Scientist: What surface does this 65-residue minibinder cover?

Colleague: A short strand and the neighbouring helices and loops of the bifunctional phosphoribosylaminoimidazolecarboxamide formyltransferase/inosine monophosphate cyclohydrolase from Actinotignum urinale. All complexes here are modelled, so binding outcomes are predictions, not measurements.

Scientist: The target sequence is MIEQIDIGGPAMIRAAAKNYTDVTVLVDTADYDTVLDDIRLHGTTTLETRKRLAGKAFSHTAFYDSQISAFFNEENGVDFPDTITFGYEFATTLRYGENPHQNAAYYVNANPASPTTM

The starting binder is EDRYSIIIIIDEDGDWYVFVLDEDGDYIRAGDPDDSDDDLSLTYDPDNDRFVIRFDGATVYLDVD

Predicted starting complex, target first:
């Protein structure tokens, strides 16, 4: 049985991202305008855009896998796994002090199956 | 292949869509993986461990890692 269409998940995302020299991969709706602007200006996406989006695609799959890993640790009752992964989501930027050259960002833990829900 | 721009969009549900553009940025093809379109297909090639996208006689390979 061919599972051609069923492979629309992380494997397809990584395959597209690995081939960023030839393929533009989009996993974030926030990037749609950038791609449209590239096409409007150049008739295609730029290599710089494709590289940036590939990085986001790999971040997307890494984030996904970290959630799966946390799920199985809980399902299997593993209190102290040999490897712990964390997925954090961007929440906001923070202005650090009065110096505009110092920036900070706040992230939240997206892995609810971690030993703590904090 | 080199003459076309390929854009792959993956939505929140894990569904993906392929857009093929010419050098001028005009759409040549757009496809849905659930639609058996004669002019656009995606298959998995186990001999070479890669996805194969076909459209209008052109072929694009996406290596699986």
């Amino acid at each position: 049985m061919i599972e051609q269409i069923d492979i629309g998940g992380p494997a397809m995302i990584r395959a597209a991202a690995k081939n960023y020299t030839d393929v533009t991969v989009l996993v974030d709706t926030a990037d749609y305008d950038t791609v449209l602007d590239d096409i409007r200006l150049h008739g295609t996406t730029t290599l710089e855009t494709r590289k940036r989006l590939a990085g986001k695609a790999f971040s997307h799959t890494a984030f996904y896998d970290s959630q799966i890993s946390a799920f199985f640790n809980e399902e299997n009752g593993v209190d102290f796994p040999d490897t712990i992964t964390f997925g954090y989501e961007f929440a906001t930027t923070l202005r650090y002090g009065e110096n505009p050259h110092q920036n900070a960002a706040y992230y939240v833990n997206a892995n609810p199956a971690s030993p703590t829900t904090m | 292949e080199d003459r076309y721009s390929i854009i792959i969009i993956i939505d929140e549900d894990g569904d993906w869509y392929v857009f093929v553009l010419d050098e001028d940025g005009d759409y040549i093809r757009a496809g849905d993986p659930d639609d058996s379109d004669d002019d656009l297909s995606l298959t998995y090639d186990p001999d070479n461990d890669r996805f194969v996208i076909r459209f209008d006689g052109a072929t694009v390979y996406l290596d699986v890692d």

How do they meet?

Colleague: The binder's first strand pairs with the target's, I6, I8 and I10 making backbone hydrogen bonds to target T24 and L26. Binder W16, L42, F51 and L62 gather around the target's helical M12.

Scientist: Would L21→T with E23→D mature the binder's affinity?

Colleague: No, predicted affinity erodes. L21, on strand 2, rests against target I39, while loop residue E23 grazes target G43. The mutant cannot be placed reliably, so lost hydrophobic contact is only a possible cause.

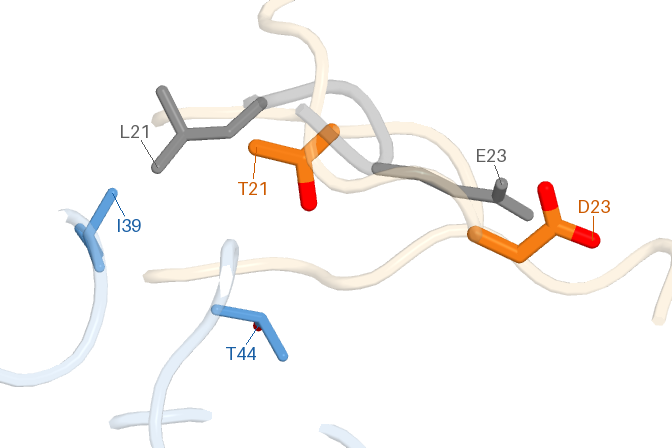
L21→T and E23→D near target I39 and T44, with old side chains gray, new ones orange and target residues blue. Throughout, dashed lines are the polar contacts of just the one model drawn; the discussion ignores those that don't recur across predictions.

Scientist: Suppose I claim that I10→V, D24→N and F51→Y together improve on the start. Do you agree?

Colleague: I agree, predicted binding improves, making this the current lead. V10 keeps target I13 but loses target V27, N24 still skims target G43, and Y51 keeps target A11, M12 and A15. Binder I7 gains target I39. No single substitution can take the credit.

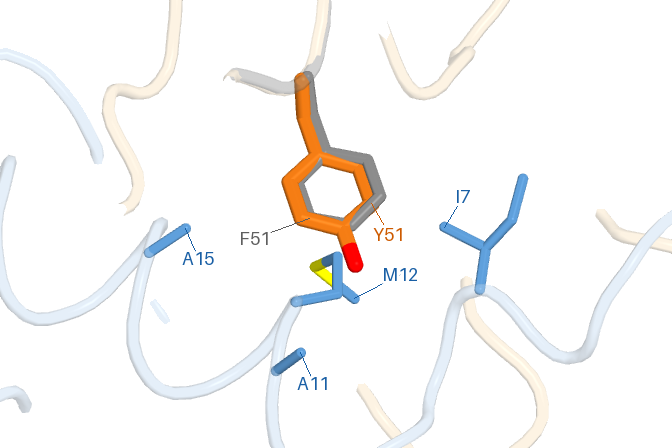
F51→Y beside target I7, A11, M12 and A15.

Scientist: Is the I6→K mutant stronger than the current lead?

Colleague: No, it is predicted to be far weaker. I6 lies against target V23 and pairs with the backbone of target T24. The mutant has no dependable pose; a charge probably suits this nonpolar spot poorly.

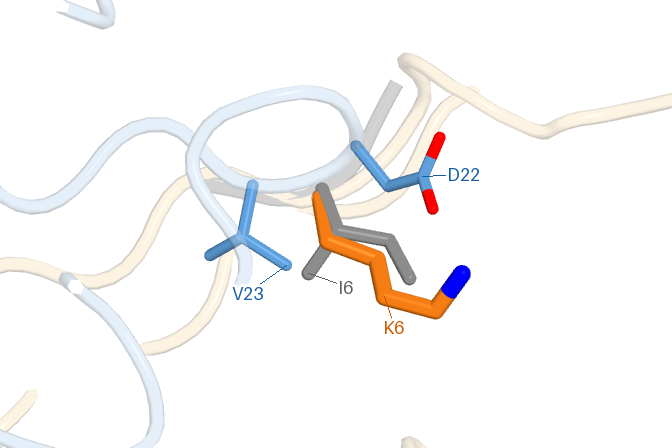
I6→K beside target D22 and V23.

Scientist: If the binder carried S5→N, would binding strengthen?

Colleague: Yes, in the prediction, and N5 is carried forward. On strand 1, serine hydrogen-bonds to target T44. Asparagine keeps that bond, adds others to the backbone of target G43 and T45, and contacts target I39 and T44. Its longer amide seems to suit this loop, although binder G25 loses its bond to target G43.

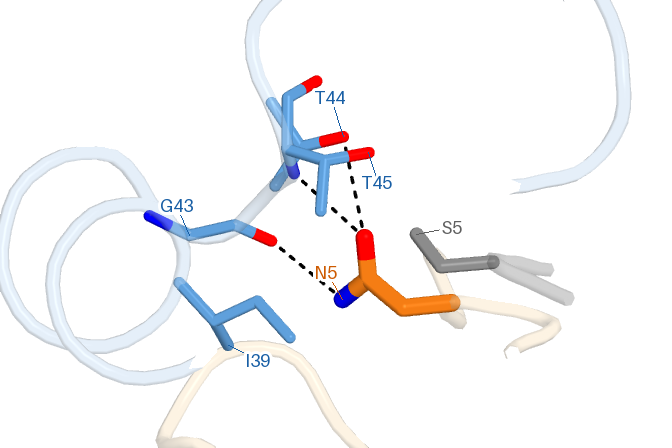
S5→N with target I39, G43, T44 and T45.

Scientist: Would Y44→K with Y51→H be preferred for engaging the target?

Colleague: No, the current lead is predicted to bind better. On strand 5, Y51 spans target A11, M12 and A15, whereas histidine reaches only M12. Position 44 makes no lasting contact either way. The smaller ring may cover the helix less well, but either substitution could contribute.

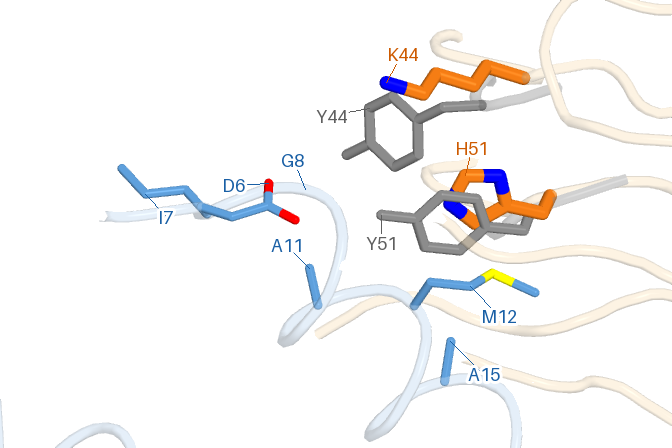
Y51→H and Y44→K near target I7, A11, M12 and A15.

Scientist: With N5→L, would the complex be more or less stable?

Colleague: Less stable, by prediction. Leucine touches target I39, T44 and T45, but its side chain cannot make asparagine's hydrogen bonds. That suggests polar bonding matters more here than filling space.

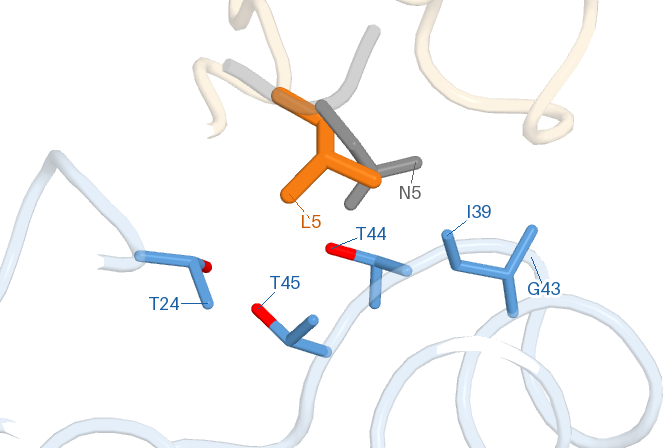
N5→L with target I39, G43, T44 and T45.

Scientist: Is L62→M an affinity-maturing change?

Colleague: Yes, computed affinity rises, and this becomes the current lead. Both side chains reach from strand 6 to target A15, A16, N19 and V23. Flexible methionine may fit better, though those unchanged contacts cannot show it. Elsewhere, G25 regains its bond and L42 meets target I7.

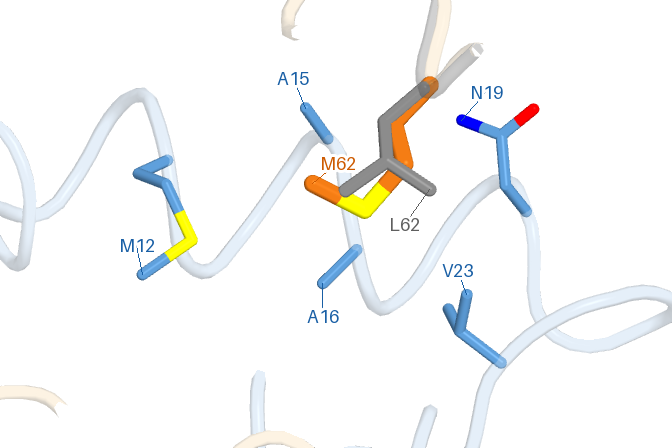
L62→M among target M12, A15, A16, N19 and V23.

Scientist: Agree or disagree: W16→I makes a better binder.

Colleague: Disagree; it is expected to bind worse. Tryptophan on strand 2 covers target loop residues I7 and G8. Isoleucine touches target M12 instead, and L42 loses target I7. The broad ring probably covers that loop better.

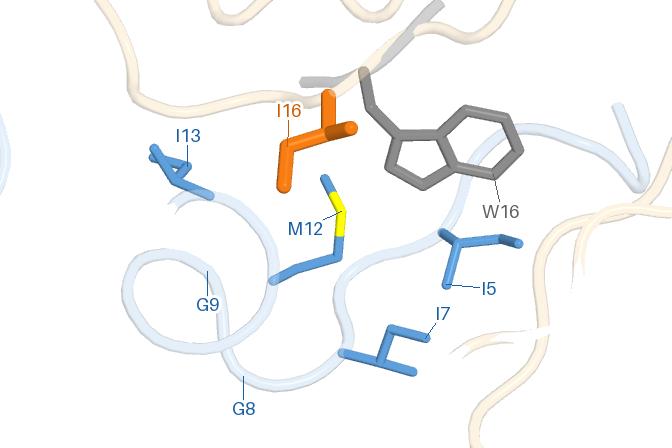
W16→I near target I7, G8 and M12.

Scientist: Does Y44→K alone give a stronger binder?

Colleague: No, a weaker one in the model. Y44, on strand 4, brushes target I5 and I7; lysine makes no persistent contact. W16 shifts from that loop to target M12 and L42 loses target I7, so tyrosine may support its neighbours.

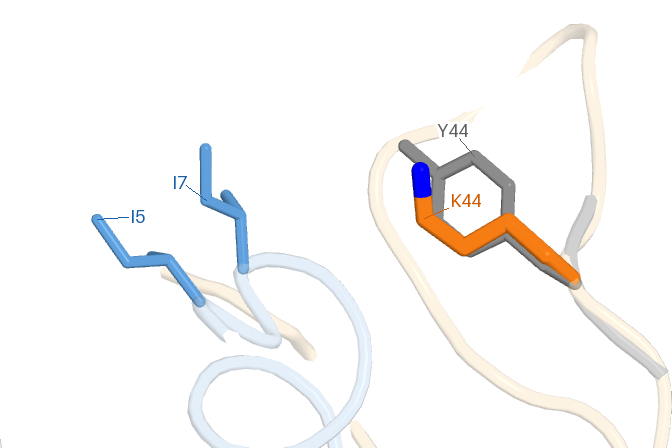
Y44→K near target I5 and I7.

Scientist: Would binding strengthen with N24→D, D47→E and M62→I?

Colleague: No, predicted binding weakens greatly. Branched isoleucine loses methionine's contact with target A16, and N5 loses target I39. Position 24 still grazes target G43, and loop position 47 stays off the interface. A poorer fit at 62 is plausible but not isolated.

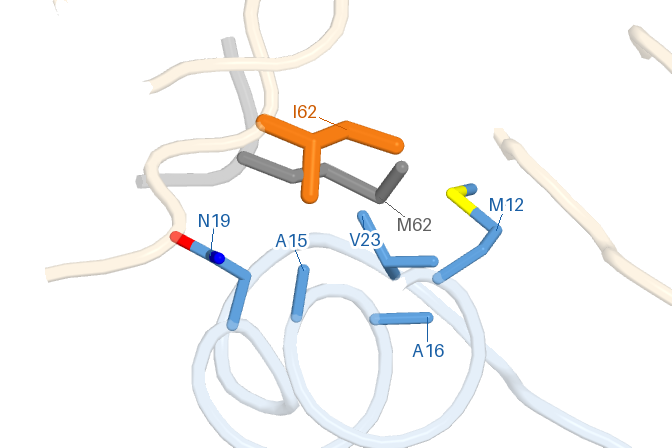
M62→I among target M12, A15, A16, N19 and V23.

Scientist: Would E1→S with M62→F be preferred over the current lead?

Colleague: Yes, it is predicted to bind better, and both are kept. Phenylalanine retains methionine's partners and adds target M12, while position 1 has no stable contact. V10 gains target G8, though N5, I6 and I8 each shed some packing. The ring may fill the space between target helix and strand, but E1→S could contribute.

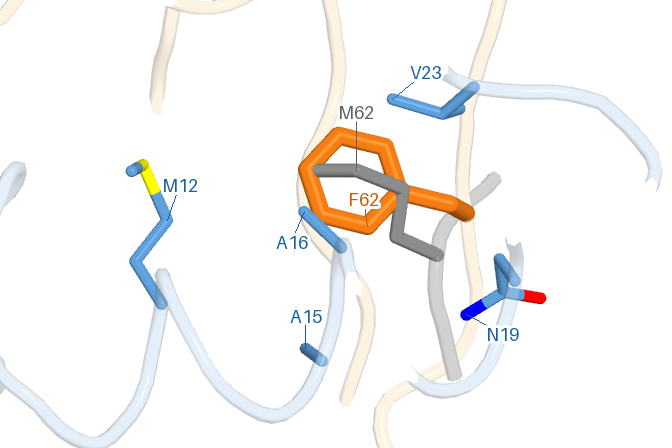
M62→F among target M12, A15, A16, N19 and V23.

Scientist: Would D32→R, S36→D and F62→L make the complex more or less stable?

Colleague: Far less stable, as modelled. Leucine loses target M12, I8 loses target V23, and W16 loses target I7. Loop positions 32 and 36 stay off the interface, though their altered charges could matter.

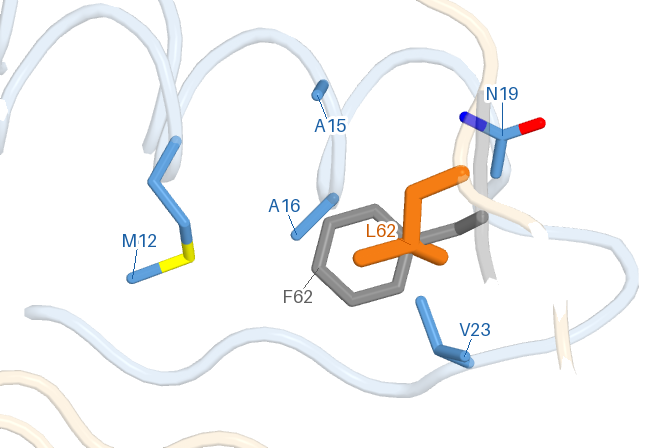
F62→L among target M12, A15, A16, N19 and V23.

Scientist: Does G31→S with F62→L mature affinity?

Colleague: No, predicted affinity falls sharply. Position 31, on strand 3, has no regular partner before or after. Leucine again misses target M12, and W16 leaves target I7 and G8; contacts regained by N5 apparently cannot compensate.

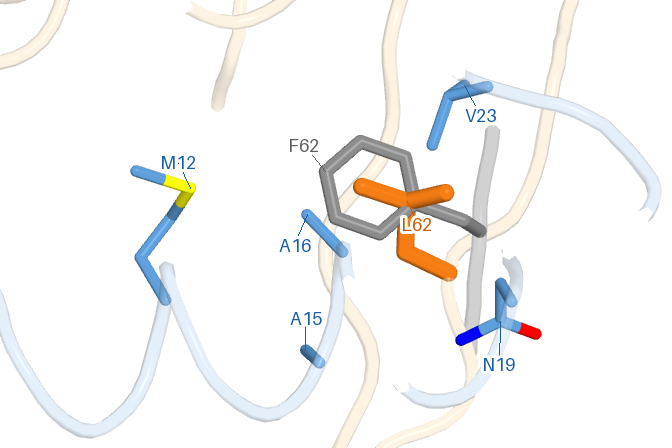
F62→L beside target M12, A15, A16, N19 and V23.

Scientist: Would you agree that D2→P, V60→A and F62→L make a better binder?

Colleague: I disagree; computed binding is much worse. Neither position 2 nor 60 holds the target, and leucine again lacks target M12. The recurrence casts suspicion on F62→L without isolating it.

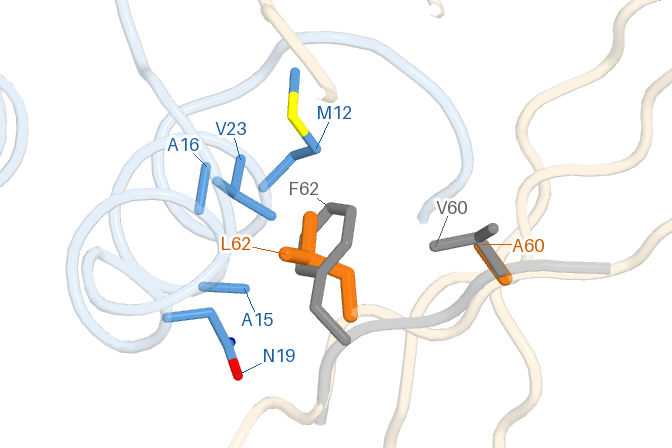
F62→L and V60→A with target M12, A15, A16, N19 and V23.

Scientist: Is the mutant with W16→I and F62→L stronger?

Colleague: No, it is predicted to be weaker. Here leucine does reach target M12, so losing that contact cannot be the whole explanation. I16 trades target I7 for target M12, L21 loses target I39, and G25 loses its backbone bond.

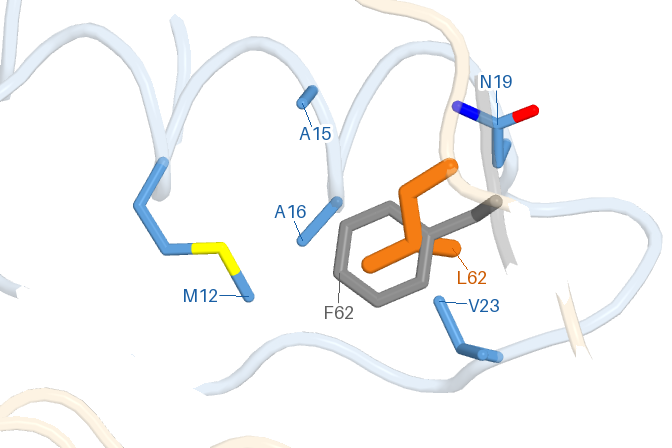
F62→L with target M12, A15, A16, N19 and V23.

Scientist: If the binder carried Y44→S and F62→Y, would it hold more tightly?

Colleague: No, it is expected to weaken greatly. Y44 contacts target I5, and F62 occupies a mostly nonpolar patch. Removing one ring or burying a hydroxyl on the other could hurt, but without a trustworthy pose that is conjecture.

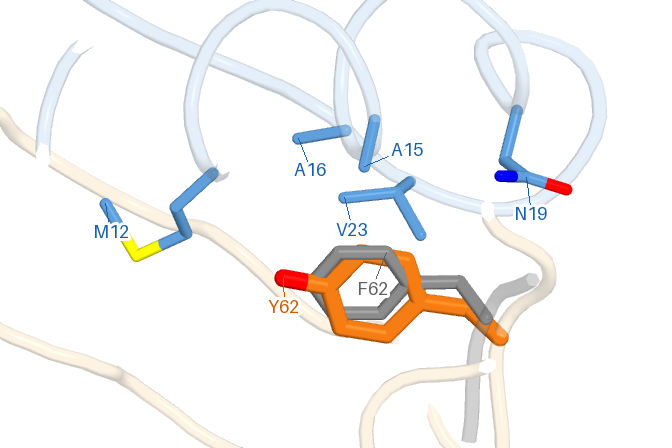
F62→Y among target M12, A15, A16, N19 and V23.

Scientist: Would F55→Y be preferred for engaging the target?

Colleague: No, the predictions favor the current lead by far. Neither residue, on strand 5, steadily touches the target, yet V10 and W16 lose target G8, and Y51 loses target I7. The hydroxyl might disturb the binder's own packing.

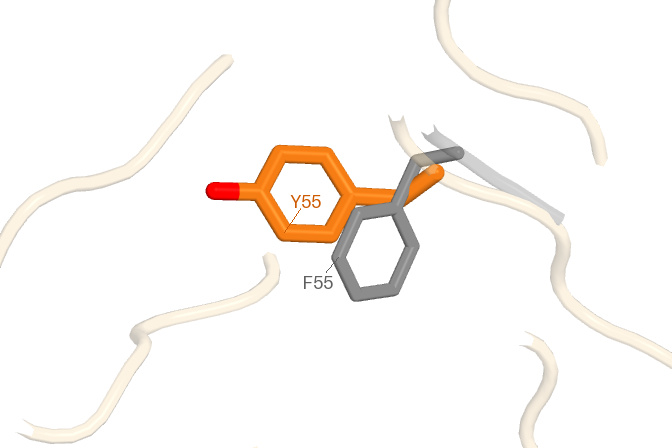
F55→Y, with no target residue close enough to draw.

Scientist: With V64→L, is the complex more or less stable?

Colleague: Much less stable, by prediction. This loop position keeps its backbone bond to target K18, and leucine adds target A15. However, W16 leaves target I7 and G8, and V10 loses target G8. Extra bulk may shift the binder's seating.

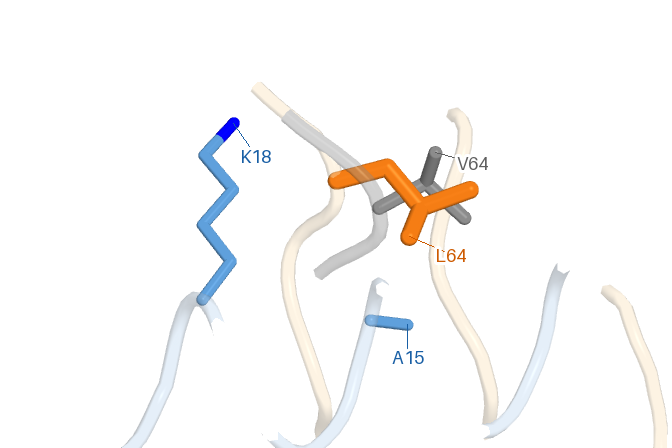
V64→L beside target A15 and K18.

Scientist: Which design is best overall?

Colleague: The one carrying E1→S, S5→N, I10→V, D24→N, F51→Y and L62→F, predicted to bind far better than the start, with a confidently modelled interface.

Its sequence is SDRYNIIIIVDEDGDWYVFVLDENGDYIRAGDPDDSDDDLSLTYDPDNDRYVIRFDGATVYFDVD

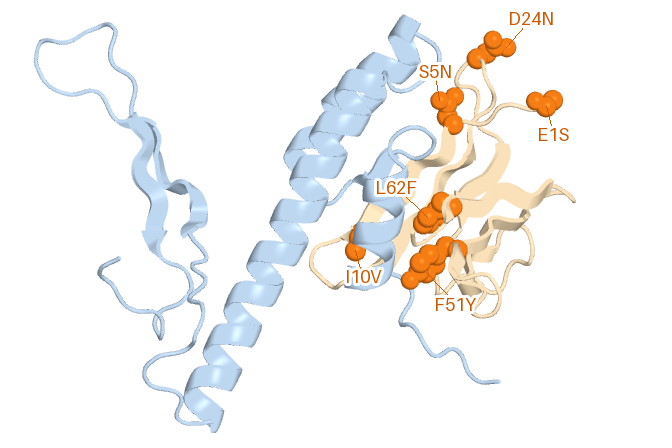
The final complex, with the target pale blue, the binder pale orange and side chains that differ from the start as orange spheres.

Scientist: What does this target want from a binder?

Colleague: The predictions favor a hydrophobic strand at binder positions 6 to 10, paired with target T24 and L26, and asparagine at 5 to hydrogen-bond with the target loop around T44. They favor aromatic W16 and Y44 by target I5, I7 and G8. The best design also sets Y51 and F62 against the target helix bearing M12 and A15, and L21 against target I39, though the evidence for those residues comes from combined substitutions.

They disfavor lysine at 6 or 44, leucine at 5 or 64, isoleucine at 16, and the combinations that replace F62. Even away from the interface, they favor keeping phenylalanine at 55 over adding a hydroxyl.